# A minibinder for elongation factor 1-delta

The target is elongation factor 1-delta from Chrysomeloidea.

Target sequence: MHEINVPAANRQILVQDDDDEDDGVDLFASDSEEETETAAKIREERLAAYAAKKSKKPALIAKSNVIFDVKPWDDETDMKAMEEHVRKIESDGLLWGAAKLVPLAYGIHKLQISCVVEDDKVSIDWLTEQLESIEDYVQSVDIAAFNKI

Starting binder sequence: SPLKEELYDKLLEALENGDPVRAEKLAMDFAERNGFSYQDLKSVFTRIAEENPDLEDEVRIALFFVYFGFN

Modelled complex:
């Protein structure tokens, strides 16, 4: 009822006209037909860029996931400022991730922060020392988790 | 699922730009708004890696951060 039957736009109908001339590639969807041309080209361009980027990666670069527990001096330590100082530590091969505050005791929290490091570029001992050097905020640092990727 | 397709597109853009931290943030915000579980997020990330093998490392990093956010 609705609509006149616009034949050209009828695919809705499971009309009997679904021949399979090129069904070998039927796609529901052709849905993706608009994607077949432009998206494939964009994907090819992205994969070519990936190949160029990959050629710069050392063959044996190993990465590790690390979670640090960073403990403050007391319940009055500004934990937001502490995280800001932590995130200012930068080194080639270091990527900081998400952080959260985890309760330790009444009113005292630790900063639990995640990162990914390239094993050949970032020493965990060095990074721990950098964290410990934030003496106004950081009492101690522990490694809460350490896993190779 | 239309929601997973929407999430896929958002995550793909961030991962293509080499920004797995942003991908994690997008995923966590999306999960909070739409009630996605970790498994729902993991399924989308896994599909991205399957369909875009050049992004596998970025996906693994982002998924590590997502896992941290759920625990």
């Amino acid at each position: 009822m609705h609509e006149i039957n616009v034949p050209a736009a009828n695919r809705q109908i499971l009309v009997q006209d679904d021949d399979d001339e090129d069904d070998g590639v039927d796609l529901f969807a052709s849905d993706s037909e608009e994607e077949t041309e432009t998206a494939a080209k964009i994907r090819e361009e992205r994969l070519a860029a990936y190949a160029a980027k990959k050629s710069k990666k050392p063959a044996l670069i190993a990465k590790s996931n690390v979670i640090f527990d960073v403990k403050p001096w007391d319940d009055e330590t500004d934990m937001k400022a502490m995280e800001e100082h932590v995130r200012k530590i930068e080194s080639d091969g270091l990527l900081w991730g998400a952080a959260k505050l985890v309760p330790l005791a009444y009113g005292i929290h630790k900063l639990q922060i995640s990162c990914v490091v390239e094993d050949d570029k970032v020493s965990i001992d060095w990074l721990t020392e950098q964290l410990e050097s934030i003496e106004d905020y950081v009492q101690s640092v522990d490694i809460a988790a350490f896993n190779k990727i | 699922s239309p929601l997973k397709e929407e999430l896929y597109d958002k995550l793909l853009e961030a991962l293509e730009n080499g920004d797995p931290v942003r991908a994690e943030k997008l995923a966590m915000d999306f999960a909070e708004r739409n009630g996605f579980s970790y498994q729902d997020l993991k399924s989308v990330f896994t599909r991205i890696a399957e369909e875009n093998p050049d992004l596998e490392d970025e996906v693994r990093i982002a998924l590590f951060f997502v896992y941290f956010g759920f625990n």

Every structure and outcome we discuss is computed, with each effect judged from a predicted interface and nothing measured in the lab.

## Trial 1: D54L, D57Y and R60F

We begin with D54L, D57Y and R60F in the binder, and predicted affinity falls. Before the change, loop residue D54 forms a salt bridge with target R46 and leans on Y50. In helix 4, R60 rests against target I149, while D57 has no steady partner. The variant cannot be placed reliably. Leucine cannot keep that salt bridge, which may matter, but we can't separate the three effects.

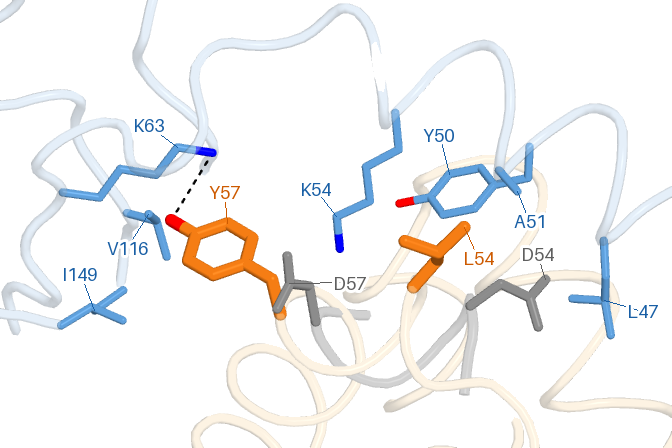
D54L and D57Y near target Y50, K63 and I149, with old side chains gray, new ones orange and target residues blue. Here and below, any dashes link polar atoms that lie close in one sampled model; the text follows the consensus of the predictions, so the two can differ.

## Trial 2: P20L, D57L and R60K

Back on the starting design, P20L, D57L and R60K are predicted to diminish binding. P20, in helix 2, only grazes target L95, and lysine keeps the charge at position 60. Again there is no trustworthy pose. Both trials so far remove binder D57 and R60, so either could be involved.

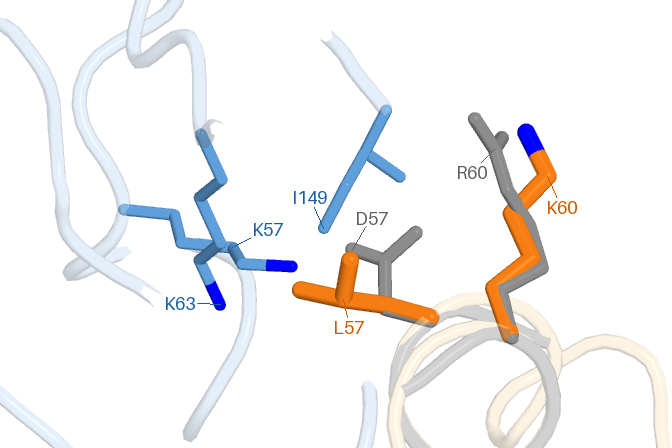
D57L and R60K, overlaid on the earlier pose, with target K57, K63 and I149.

## Trial 3: D9Y, D54Y and G69L

D9Y, D54Y and G69L bring a large predicted gain. The binder shifts, and Y54 lies against target Y50, giving up the salt bridge to R46. Y9, in helix 1, finds no partner. At position 69 in helix 4, glycine made no steady contact, but leucine reaches target A98. That added nonpolar packing plausibly helps, and leucine also favors a helix more than glycine does. We carry all three mutations forward as the running best.

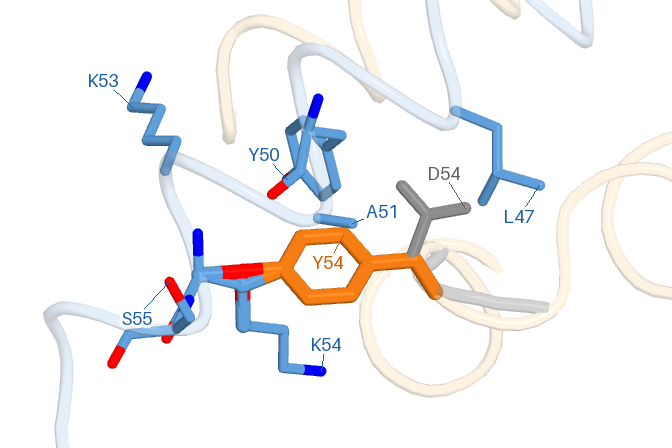
D54Y, with the old binder overlaid on the new pose, near target L47, Y50 and A51.

## Trial 4: S43E, R47Q and Y54D

With S43E, R47Q and Y54D, predicted affinity stays about level, so we keep the running best. Positions 43 and 47, in helix 3, have no lasting target contact before or after. The pose moves, and the restored D54 merely brushes target K57, where tyrosine had met Y50. This suggests the tyrosine was not the main source of the previous gain.

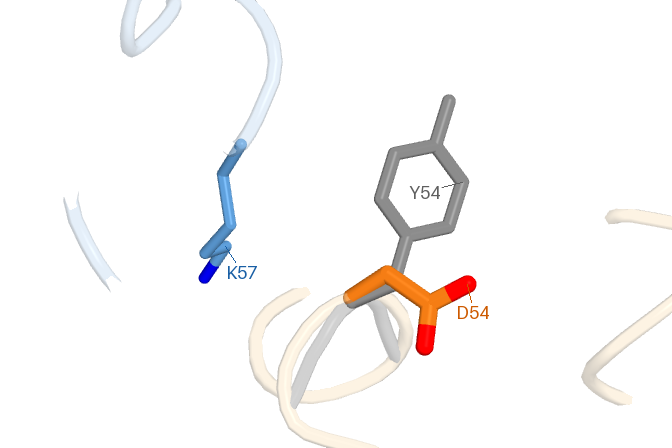
Y54D beside target K57, with the old binder overlaid on the new pose.

## Trial 5: P53L, Y67I and F68H

P53L, Y67I and F68H are expected to hurt badly. Binder P53 sits in a loop against target L47, and Y67 has no steady contact. But look at F68, in helix 4. It nestles among target I67, A98, A99, K100, Q112 and S114, and its backbone hydrogen-bonds to K100. The variant has no dependable pose. Histidine is smaller and more polar, so it is our leading suspect, though it isn't tested alone.

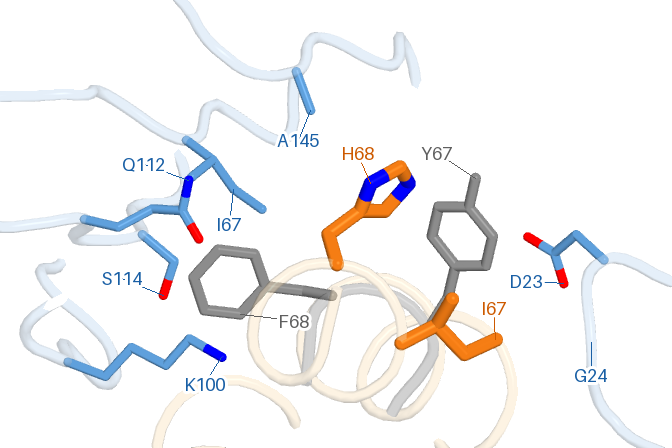
F68H and Y67I near target I67, K100, Q112 and S114.

## Trial 6: E13F, E16L and Q39L

For E13F, E16L and Q39L, the result is a large predicted loss. In helix 1, E16 gives up a salt bridge with target R46. In the shifted pose, L16 meets target L47 and Y50, with a backbone hydrogen bond to Y50, and the previously idle position 13 reaches target V15. Position 39 stays out of contact. Losing the charge pair may contribute, and notice that new hydrophobic contacts don't guarantee a better prediction.

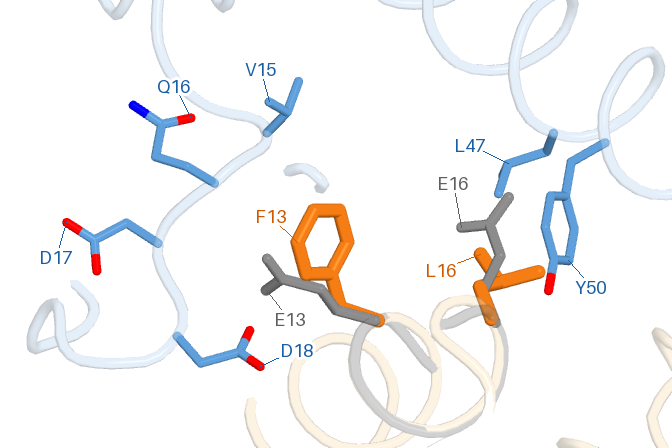
E16L and E13F near target V15, L47 and Y50, with the old binder overlaid on the new pose.

## Trial 7: E6A and D57E

Next come E6A and D57E, which are predicted to boost binding. Position 6, in helix 1, stays clear of the target. At position 57, aspartate had no steady partner, but as the pose adjusts, glutamate lies against target K63 and forms a salt bridge with it. One extra methylene seems to give the charge the reach it needs. Both mutations join the running best.

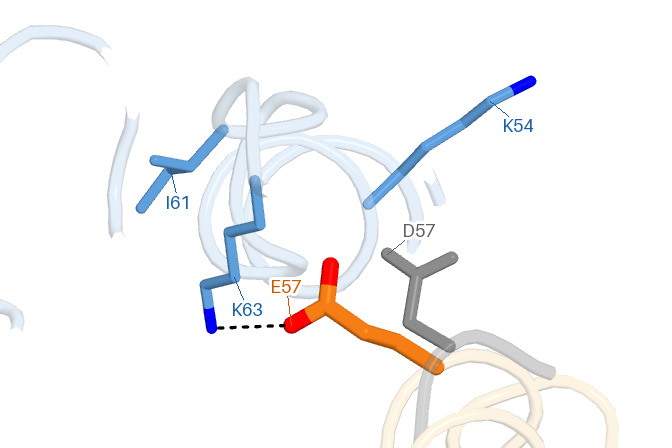
D57E with target K54, I61 and K63.

## Trial 8: K4R, K10L and Y67N

Predicted affinity rises with K4R, K10L and Y67N, and this becomes the running best. None of these positions, in helices 1 and 4, holds a target contact before or after. The binder moves and its Y54 picks up target K53, but the contacts don't really explain the gain.

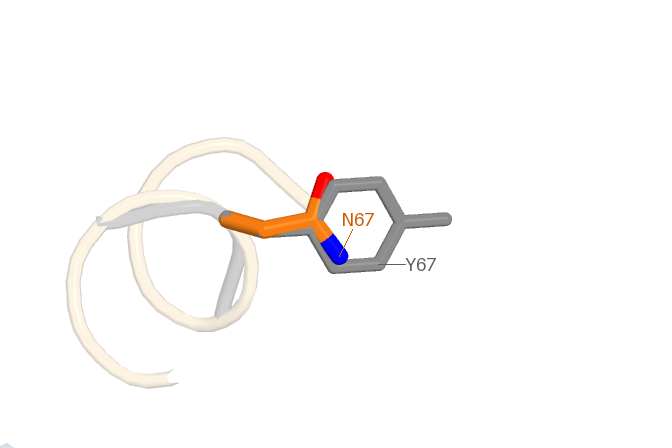
Y67N, with the old binder overlaid on the new pose and no target residue close enough to draw.

## Trial 9: I61R and F68W

I61R and F68W give a large predicted loss, with no reliable pose. Binder I61, in helix 4, had been resting on target V116 and I149, and arginine brings a charge to that nonpolar patch. Tryptophan may be too bulky for the site F68 fills between target I67, K100, Q112 and their neighbors. Either change could be responsible.

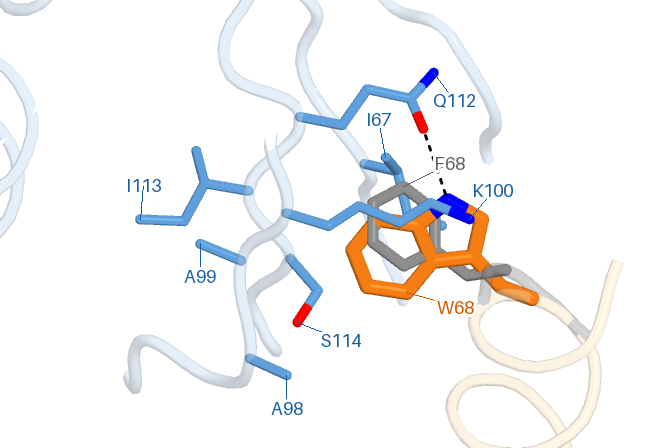
F68W among target I67, A98, K100, Q112 and S114.

## Trial 10: Y9M, E16P and F68L

Y9M, E16P and F68L are predicted to diminish binding sharply. Y9 has no contact to lose, but E16 now lies against target K53, and proline there could disrupt helix 1. Leucine keeps position 68 hydrophobic but lacks the broad, flat ring. Once more the pose is uncertain. Smaller, larger and more polar replacements for F68 have all fared poorly, always alongside other mutations.

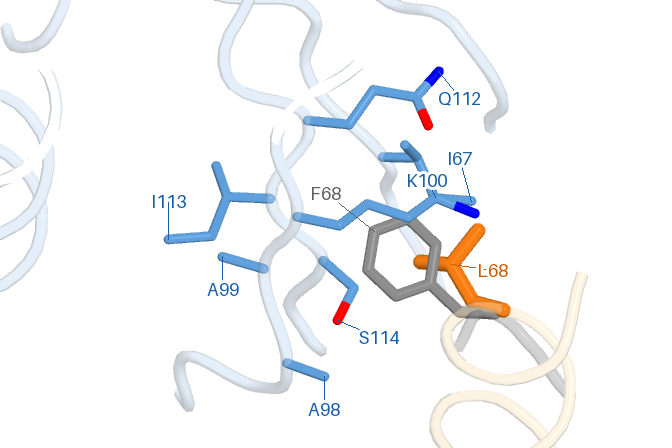
F68L, overlaid on the earlier pose, among target I67, A98, K100, Q112 and S114.

## Trial 11: Y9D and E57D

Restoring two starting residues with Y9D and E57D is expected to hurt. Position 9 remains out of contact. D57 loses the salt bridge to target K63 and only skims target K57, L60 and I149. As the pose shifts, binder Y54 also leaves target Y50. This mirrors trial 7 and supports the idea that length matters as well as charge.

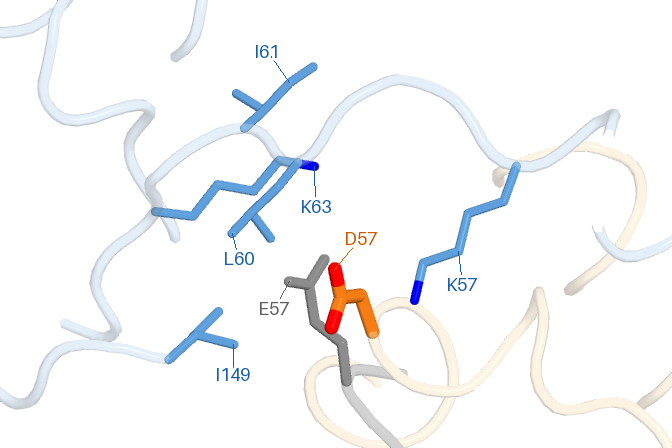
E57D near target K57, L60, K63 and I149.

## Trial 12: L12F and F64N

Predicted affinity falls with L12F and F64N. In helix 4, F64 spans target N65, I67, S114 and V116, whereas asparagine keeps only N65. A short, polar side chain probably suits this partly nonpolar surface poorly. In helix 1, F12 just grazes target Y50, which L12 didn't reach, and the shifted binder loses the contact between its Y54 and that tyrosine.

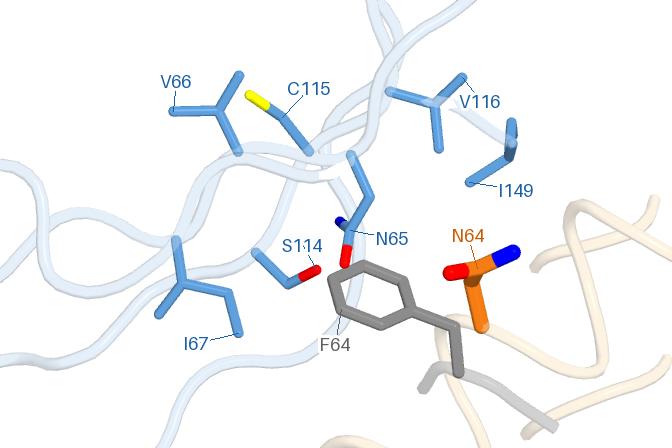
F64N with target N65, I67, S114 and V116.

## Trial 13: A6G and E16K

A6G and E16K leave predicted binding essentially unchanged, and the running best stands. Position 6 still touches nothing on the target. K16 loses the contact E16 made with target K53, and in the new pose binder Y54 leaves target Y50 and K53. These contacts therefore look dispensable at this stage.

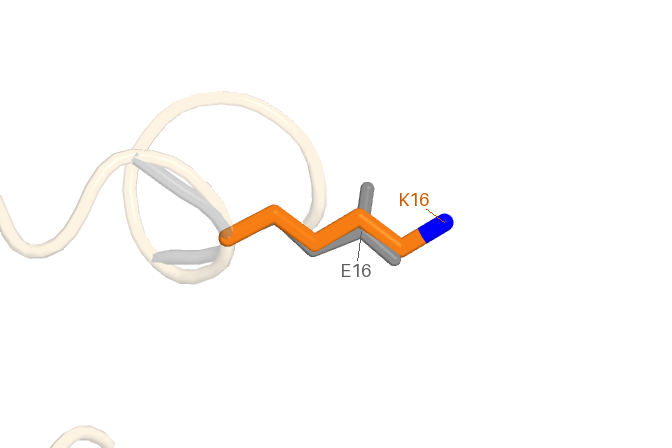
E16K, with the old binder overlaid on the new pose and no target residue close enough to draw.

## Trial 14: E16Q and E57F

Pairing E16Q with E57F produces a predicted loss. The pose shifts, and binder positions 16 and 54 lose the same contacts they lost harmlessly in trial 13. That points us toward position 57. Phenylalanine settles against target L60 and I149, but this packing apparently can't replace the salt bridge to K63.

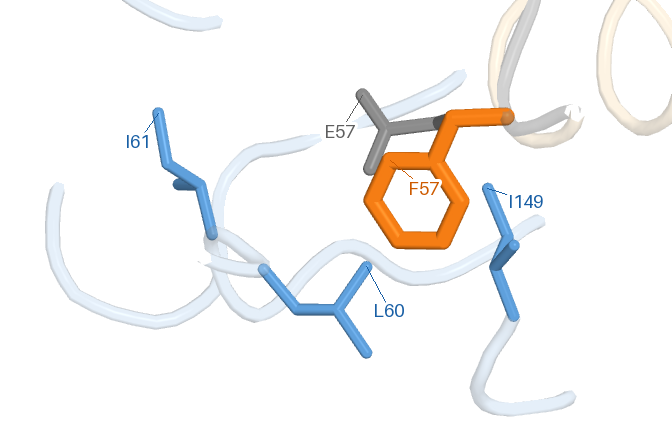
E57F near target L60, I61 and I149, with the old binder overlaid on the new pose.

## Trial 15: Y9L, N52Q and F64M

Y9L, N52Q and F64M are expected to help, and all three enter the running best. Position 9 and loop position 52 make no steady contact either way. M64 keeps target N65 and gains I149, while giving up I67, S114 and V116. The pose shifts, and binder I61 also leaves V116. Asparagine gave up the same contacts at position 64, so their loss alone can't explain trial 12. Methionine's flexible, nonpolar chain may be the difference, though the accompanying mutations could contribute.

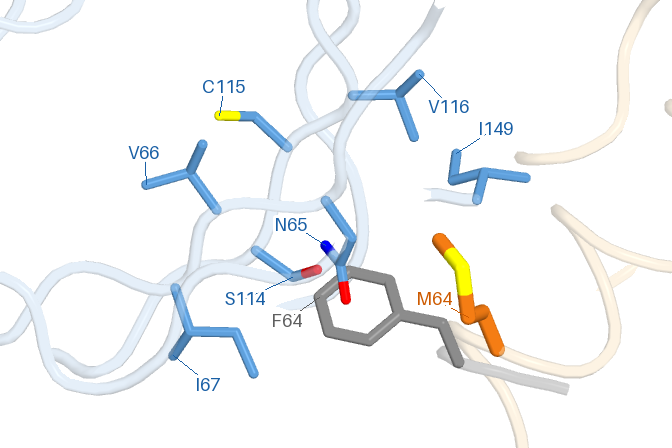
F64M with target N65, I67, V116 and I149.

## Trial 16: F65T and L69R

With F65T and L69R, predicted affinity falls steeply, and the variant has no dependable pose. In helix 4, F65 had covered target G97, S114 and V116, with L69 against A98. Small target side chains like these leave room for bulky nonpolar partners. Threonine probably leaves a gap, and arginine puts a charge beside an alanine, but we can't divide the blame.

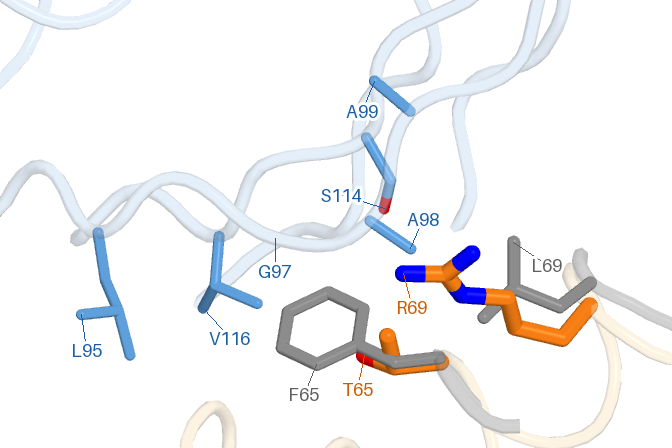
F65T and L69R near target G97, A98, S114 and V116.

## What this target wants

The overall best comes from trial 15, with a confidently modelled interface and a large predicted gain over the start. It carries K4R, E6A, D9L, K10L, N52Q, D54Y, D57E, F64M, Y67N and G69L.

Final binder sequence: SPLREALYLLLLEALENGDPVRAEKLAMDFAERNGFSYQDLKSVFTRIAEEQPYLEEEVRIALMFVNFLFN

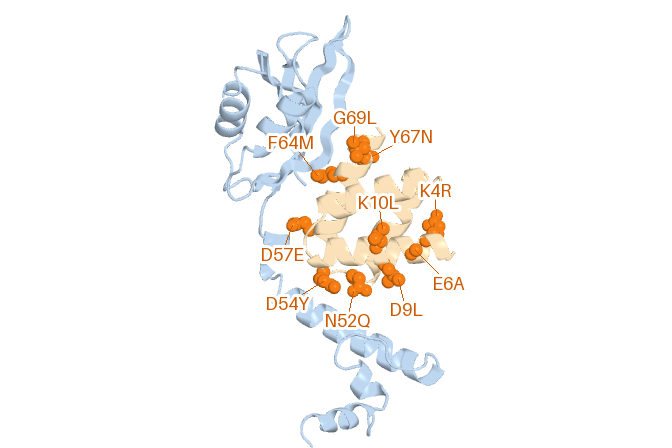
The final complex, with the target pale blue, the binder pale orange and side chains that differ from the start as orange spheres.

The predictions favor a binder that lays helix 4 across the target's strands. They favor phenylalanine at 68, among target I67, A98, A99, K100, Q112 and S114, with the backbones of binder F68 and N71 hydrogen-bonding to K100. Nonpolar side chains surround it: F65 over target G97, S114 and V116, L69 on A98, and M64 against N65 and I149. At position 57, they favor glutamate, which has the length and charge to pair with target K63.

At the edges, binder V21 meets target L95, and Y54 meets A51, though that tyrosine looks replaceable. The predictions argue against replacing F68, shortening or neutralizing E57, or putting polar or charged side chains at 61, 64, 65 and 69. Because every trial combines mutations, each of these preferences remains an inference.